# Side-chain swaps in a minibinder against a Rhizobium cremeum DUF3572 domain-containing protein

Target sequence: MKNSNIGVPAEETAVSVLTWLAGEPDMFGRFLALSGTRPDQLRQSIKDPAFLAGMLDFLMAHEPTLLAFCEATGTAPEDVVRASQHYTGPTLGSGEY

Starting binder: MLEFVKRIIKRVLAENGVEGIELKKQEPTPDGAKLLYRAGDKDIEAVFEKRDKRILIFINVFAPEGQTAIFAEIKEKDGELRVYAHRLN

Here is the predicted structure of the unmutated complex.
């Protein structure tokens, strides 16, 4: 039997987070500053898995924010977690910071 | 689709105070196109990329007074195309 729990593709989830955060200017500005990303570099930055992982982790760091995103977009919280793991890769542990 | 995206870019730029744009160059890319416009003393780089269920549009306006970045999205909702645009700085 095939595994039918593939869920939403990580890229789709990441784009949903990006577009939602872009509509939250104070929050998005804080994330860009923390990531060292200038607004004019956004297109290049979203091609970097580390940027996307950091964005997803930023969202997950504050549960009320994560839940607000999930409610606003119809996204399951587990899809956000799965997307974060996808862009972080198999390496665990020292992603704090 | 290209002409529709150009219309959206023109509208987004106008909503952000940039009017009278003239397309100077158009370069295809794997997921969309890069469009270079000029408006008076401003140079505008707009890139759009098709991503699954939406189109992402990245606009940079380079003017003597500074640079402006605009991020926009075209997506379908309830059978309608919706455009969202956010000035990033």

All structures and binding outcomes here are computer predictions, not measurements.

## R54K, L56S and Q67R

The first candidate combined R54K, L56S and Q67R, and predicted binding was far weaker. In the starting binder, R54 and L56, on strand 4, lay against the target's helical V15, with R54 also hydrogen-bonding to S16 and T19. Binder Q67 touched target D40. The candidate could not be placed reliably, though thinner cover over V15 is one plausible cause.

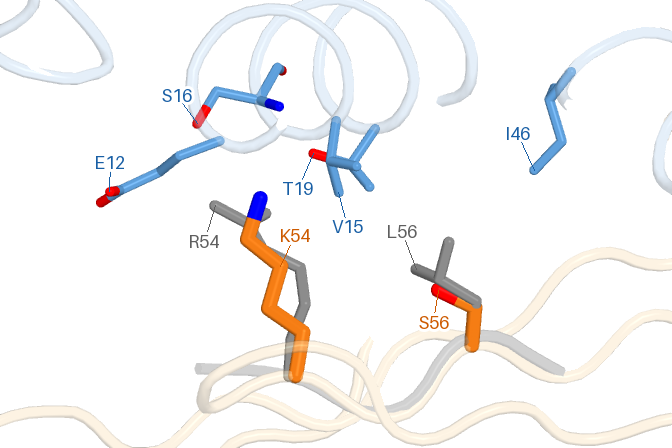
R54K and L56S, overlaid on the earlier pose near V15, S16 and T19, with old side chains gray, new ones orange and target residues blue. Only one of the repeated predictions is pictured each time, with dashes for its possible hydrogen bonds; only those that persist from model to model count as bonds in the text.

## N89Y

With N89Y, at the binder's C-terminus, predicted affinity fell sharply. Asparagine had rested against the target's loop residue P39, whereas tyrosine only grazed it. Binder N60 also lost its hydrogen bond to the target's D40 backbone, suggesting that the ring disturbed the fit along this loop.

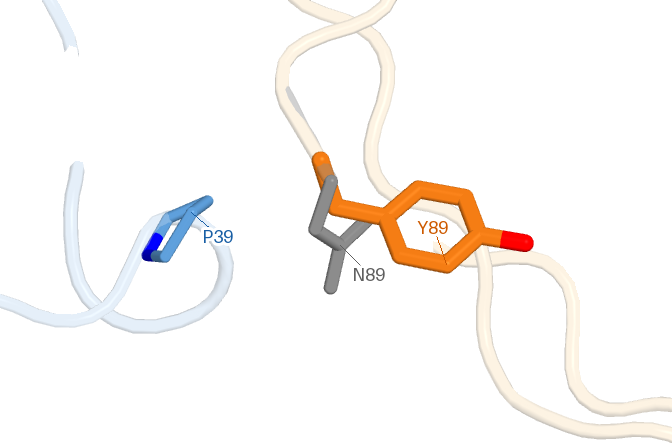
N89Y beside target P39.

## K24L and F62Y

Together, K24L and F62Y ranked better and became the current lead. Position 24, on strand 1, made no lasting target contact either way. On strand 4, Y62 brushed target D40, where phenylalanine had made no consistent contact. So faint a touch hardly explains the gain.

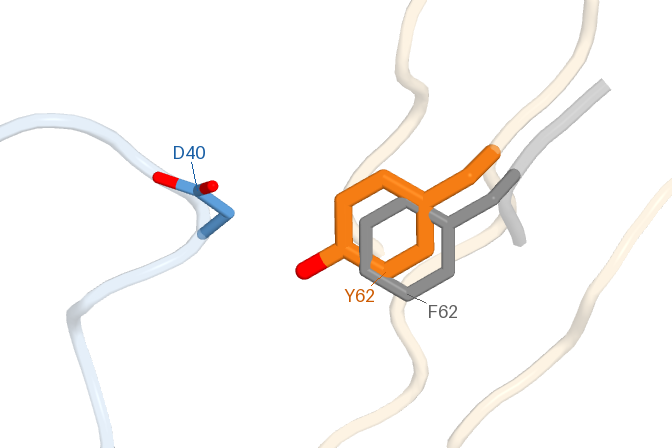
F62Y near target D40.

## M1P, E15D and D31E

Predicted affinity rose with M1P, E15D and D31E, and all were kept. Binder positions 1 and 15 stayed clear of the target. In a binder loop, E31 formed a salt bridge to target K47 that aspartate had not. Glutamate's extra reach may have helped, though it was not tested alone.

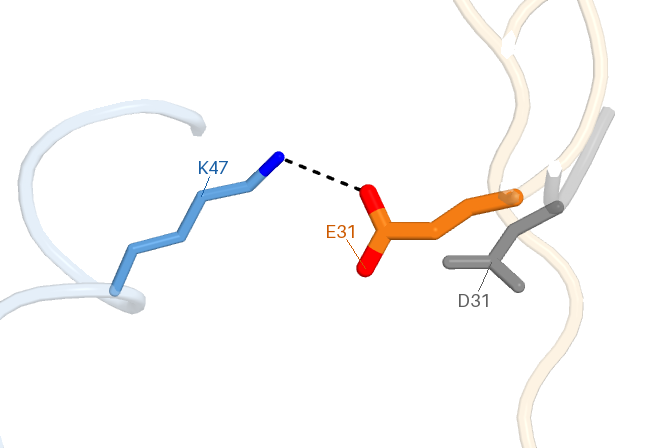
D31E with target K47.

## R51Y, E73K and H86V

The combination of R51Y, E73K and H86V ranked far worse. In the current lead, binder R51 paired with target E11, E73 lay against T19, and H86 covered A22 and G23. Removing a salt bridge, reversing a charge and shrinking a side chain left no trustworthy pose, and any of them could have been responsible.

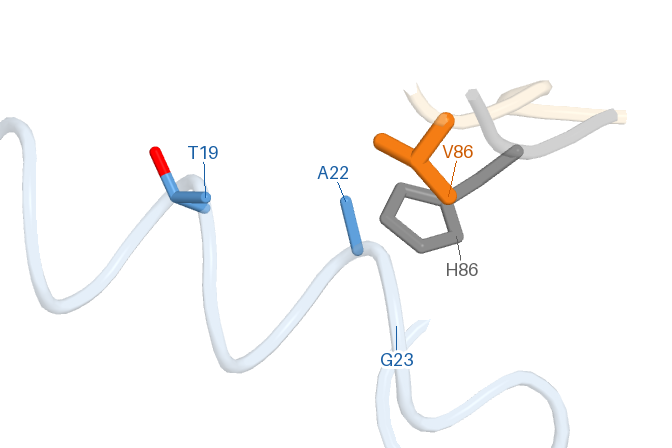
H86V by target T19, A22 and G23.

## E49H, Y62M and H86F

Swapping in E49H, Y62M and H86F made predicted binding much weaker. On strand 3, H49 still touched target R43 but lacked glutamate's salt bridges to R43 and K47. M62 gave up the faint contact with target D40, while F86 kept A22 and G23 and added T19. The binder also shifted position. Lost charge pairing is a reasonable suspect, but was not isolated.

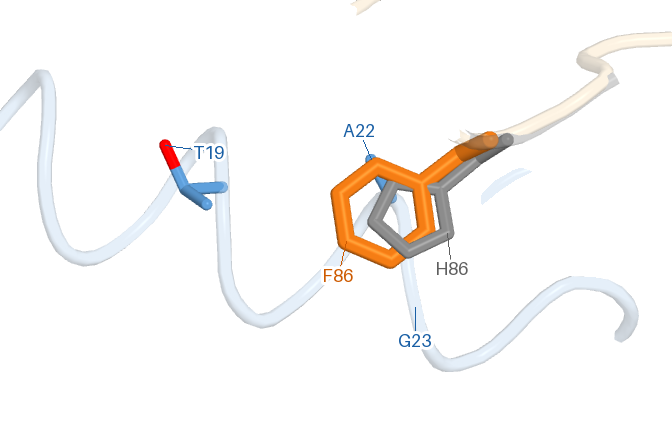
H86F against target T19, A22 and G23.

## L56Y

L56Y alone was expected to hurt badly. Leucine had sat on target V15; tyrosine lay instead against T19 and I46, and binder F71 lost its contacts with L18 and T19. The larger ring seems to have intruded on its neighbor's place along the target helix.

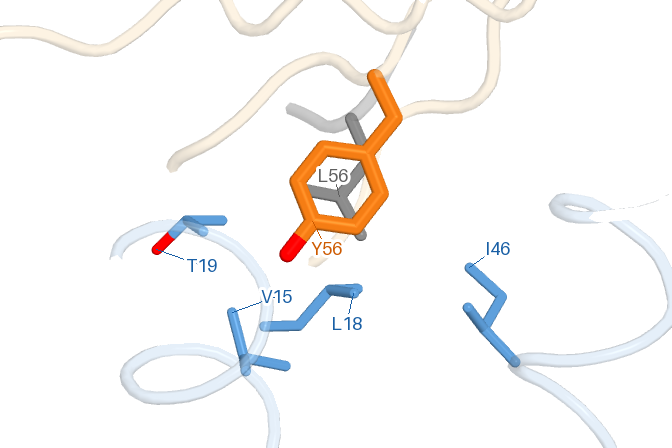
L56Y among target V15, L18, T19 and I46.

## D52G

Predicted affinity was lower with D52G. This binder loop aspartate had sat near target E12, so removing a like charge might have looked useful. Glycine made no lasting contact, however, and the bridge from binder E31 to target K47 disappeared. A more flexible loop may have cost more than the relieved repulsion gained.

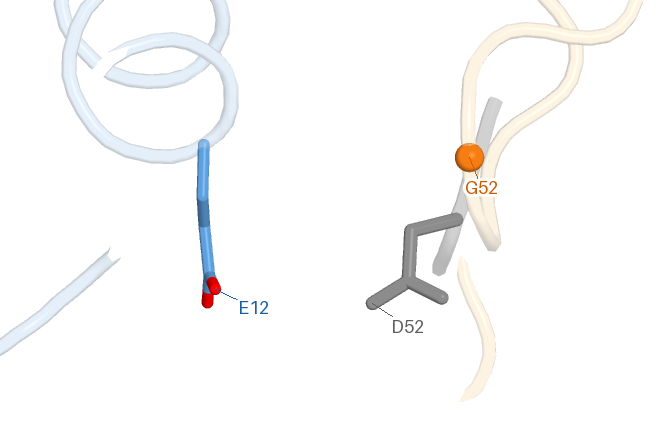
D52G near target E12.

## F71Y

F71Y, on strand 5, raised predicted affinity and became the current lead. Tyrosine preserved the ring's contacts with target L18, T19, A22 and L42 and added a hydrogen bond to T19. Binder Y84 also settled against T19, and L88 against A22. The hydroxyl apparently suited a largely nonpolar patch with a polar threonine in it.

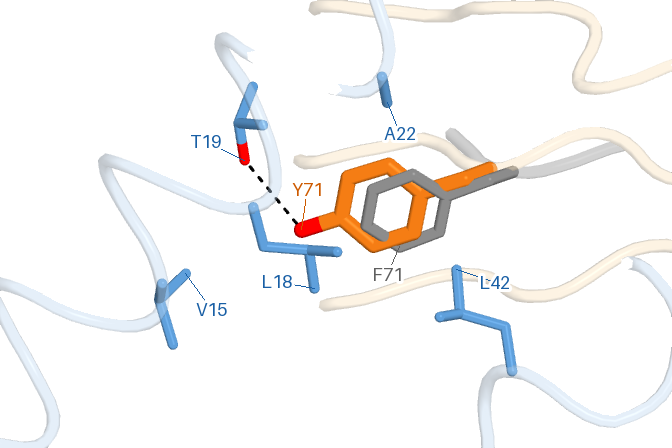
F71Y with target L18, T19, A22 and L42.

## G40D and Y71N

The candidate carrying G40D and Y71N ranked much worse. No dependable pose emerged. Binder G40 had been in a loop off the interface, whereas Y71 had covered the target's nonpolar patch. Small, polar asparagine probably could not replace that ring, although losing the glycine might also have strained its loop.

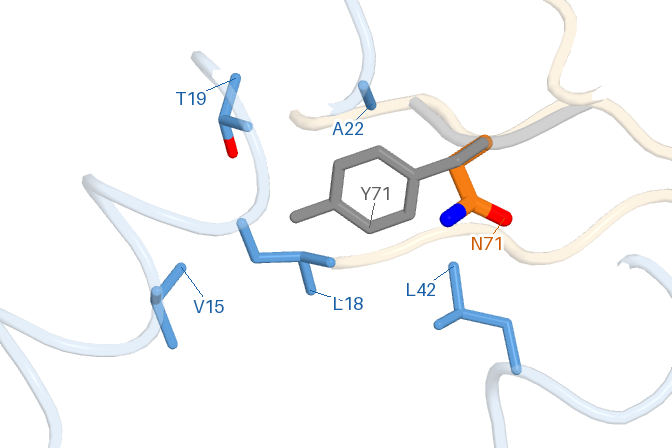
Y71N, overlaid on the earlier pose near target L18, T19, A22 and L42.

## E73F

Predicted binding weakened greatly with E73F. In the current lead, this strand 5 glutamate both touched and hydrogen-bonded to target T19. Phenylalanine touched T19 and V15 but could not make that bond, and binder L88 came away from A22. Extra nonpolar contact seemed a poor trade for a polar partner to the threonine.

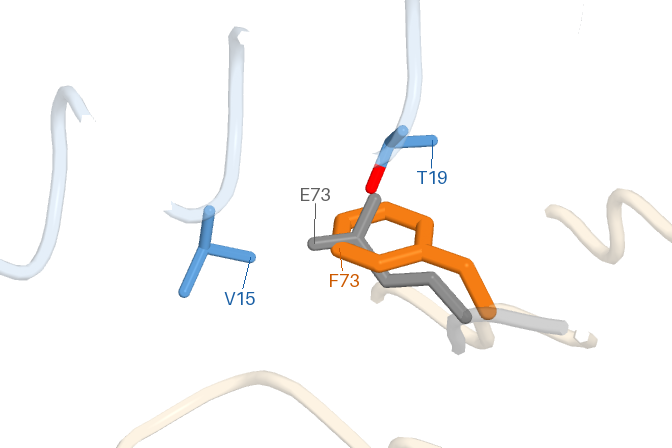
E73F beside target V15 and T19.

## R54Y

R54Y left predicted affinity about the same and was not kept. By now, arginine's only consistent contact was with target V15. Tyrosine retained it and also touched and hydrogen-bonded to E11. That new bond may merely have offset losing a positive charge near the target's acidic E11 and E12.

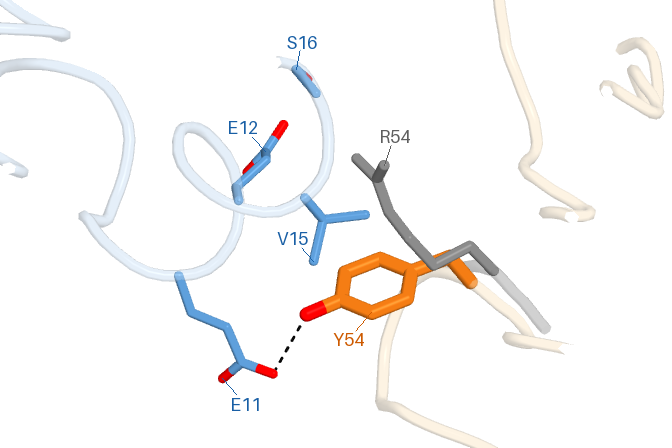
R54Y near target E11, E12 and V15.

## H86E

With H86E, on strand 6, predicted affinity dropped steeply. Histidine had hydrogen-bonded to the target's T19 backbone while lying over A22 and G23, and the candidate had no credible pose. Glutamate normally cannot donate to a backbone carbonyl, and its charge would probably sit poorly against these small, uncharged residues.

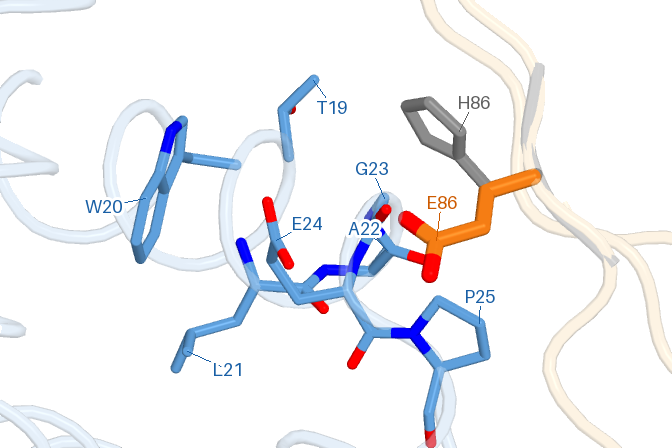
H86E, overlaid on the earlier pose near target T19, A22 and G23.

## A69E and H86N

Pairing A69E with H86N gave weaker predicted binding. On strand 5, E69 kept alanine's contact with target P39 but brought a negative charge up against D40, from which binder N60 and Q67 both disengaged. N86 still covered A22 and G23 but lacked the bond to the T19 backbone. Repulsion and the missing bond could each have contributed.

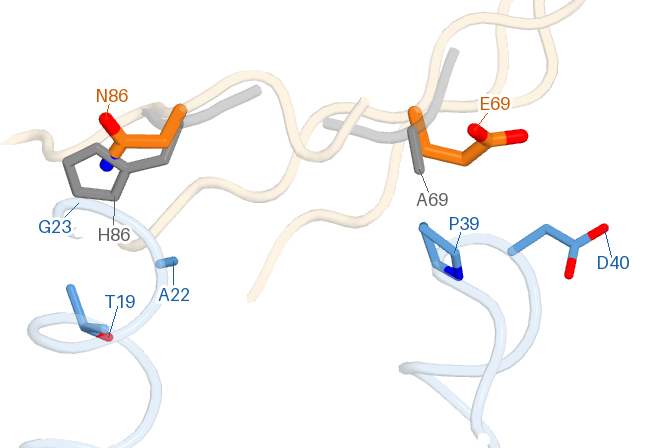
A69E and H86N with target P39, D40, T19, A22 and G23.

## R51Q, Y71V and Y84M

R51Q, Y71V and Y84M together ranked worse. Q51 gave up the salt bridge to target E11 and only skimmed V15. V71 scarcely reached A22, leaving the rest of the tyrosine's patch, and M84 no longer touched T19. Binder E73 also lost its bond to T19. A new hydrogen bond from binder Y62 to target D40 evidently did not compensate.

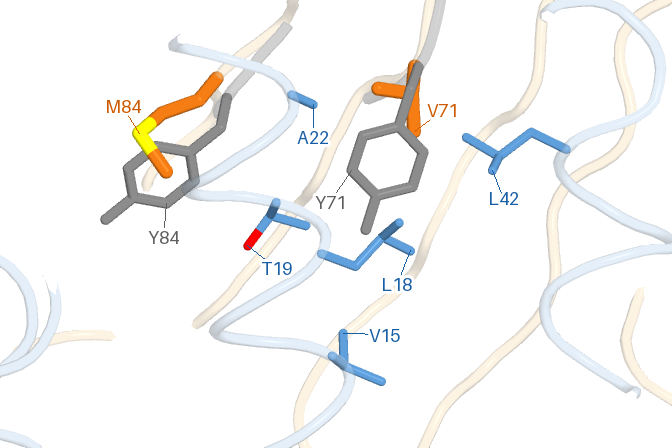
Y71V and Y84M near target L18, T19, A22 and L42.

## E49A and Y71V

Predicted affinity was far lower for E49A with Y71V. Alanine lost all contact with target R43 and K47, and valine merely grazed L42. Binder Y84 left T19, D52 again approached the like-charged E12, and Y62 again bonded to target D40. The drop exceeded that of the other Y71V candidate, hinting that E49 mattered, though the accompanying swaps differed.

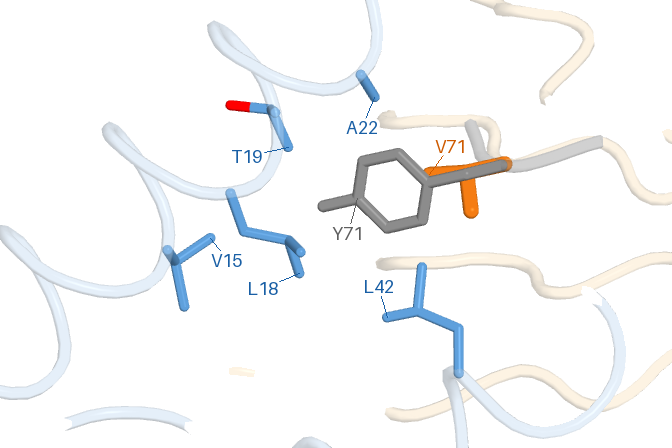
Y71V by target L18, T19, A22 and L42.

## The final design and what the target wants

The best design was the F71Y candidate, which also carried M1P, E15D, K24L, D31E and F62Y. It ranked far better than the start, with a confidently modelled interface, although E31 and Y62 were not among its consistent contacts.

Final binder: PLEFVKRIIKRVLADNGVEGIELLKQEPTPEGAKLLYRAGDKDIEAVFEKRDKRILIFINVYAPEGQTAIYAEIKEKDGELRVYAHRLN

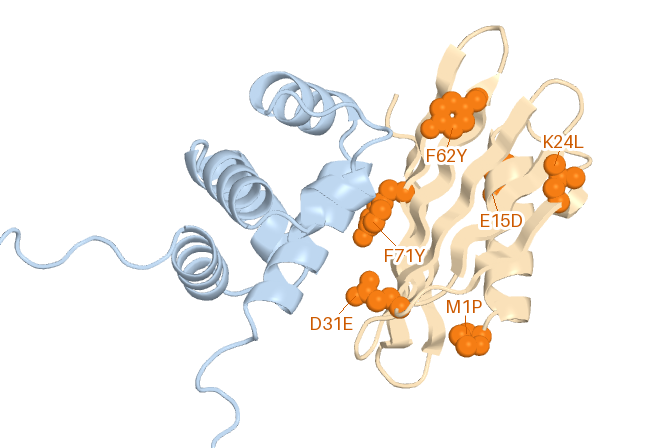
The final complex, with the target pale blue, the binder pale orange and side chains that differ from the start as orange spheres.

The predictions favor a sheet that covers the target's helical nonpolar surface while satisfying T19. Binder position 71 wants an aromatic ring over L18, A22 and L42, preferably tyrosine for its bond to T19. Binder E73 and H86 supply hydrogen bonds to the same threonine, and Y84 rests against it. Leucine at 56 suits target V15, while position 54 accepts arginine or tyrosine. Binder F58, against L42, R43 and I46, and L88, against A22, F28 and P39, extend the cover but were never varied.

Around this surface, the models favor complementary charges: binder E49 for target R43 and K47, and R51 for E11. Small A69 fits against target P39, leaving N60 and Q67 to meet D40. Support for positions 49, 51 and 69 comes only from combined swaps.

The single swaps argue against tyrosine at 56 or 89, phenylalanine at 73, glutamate at 86 and glycine at 52. The combined ones also caution against shrinking residue 71 or placing an acid beside target D40.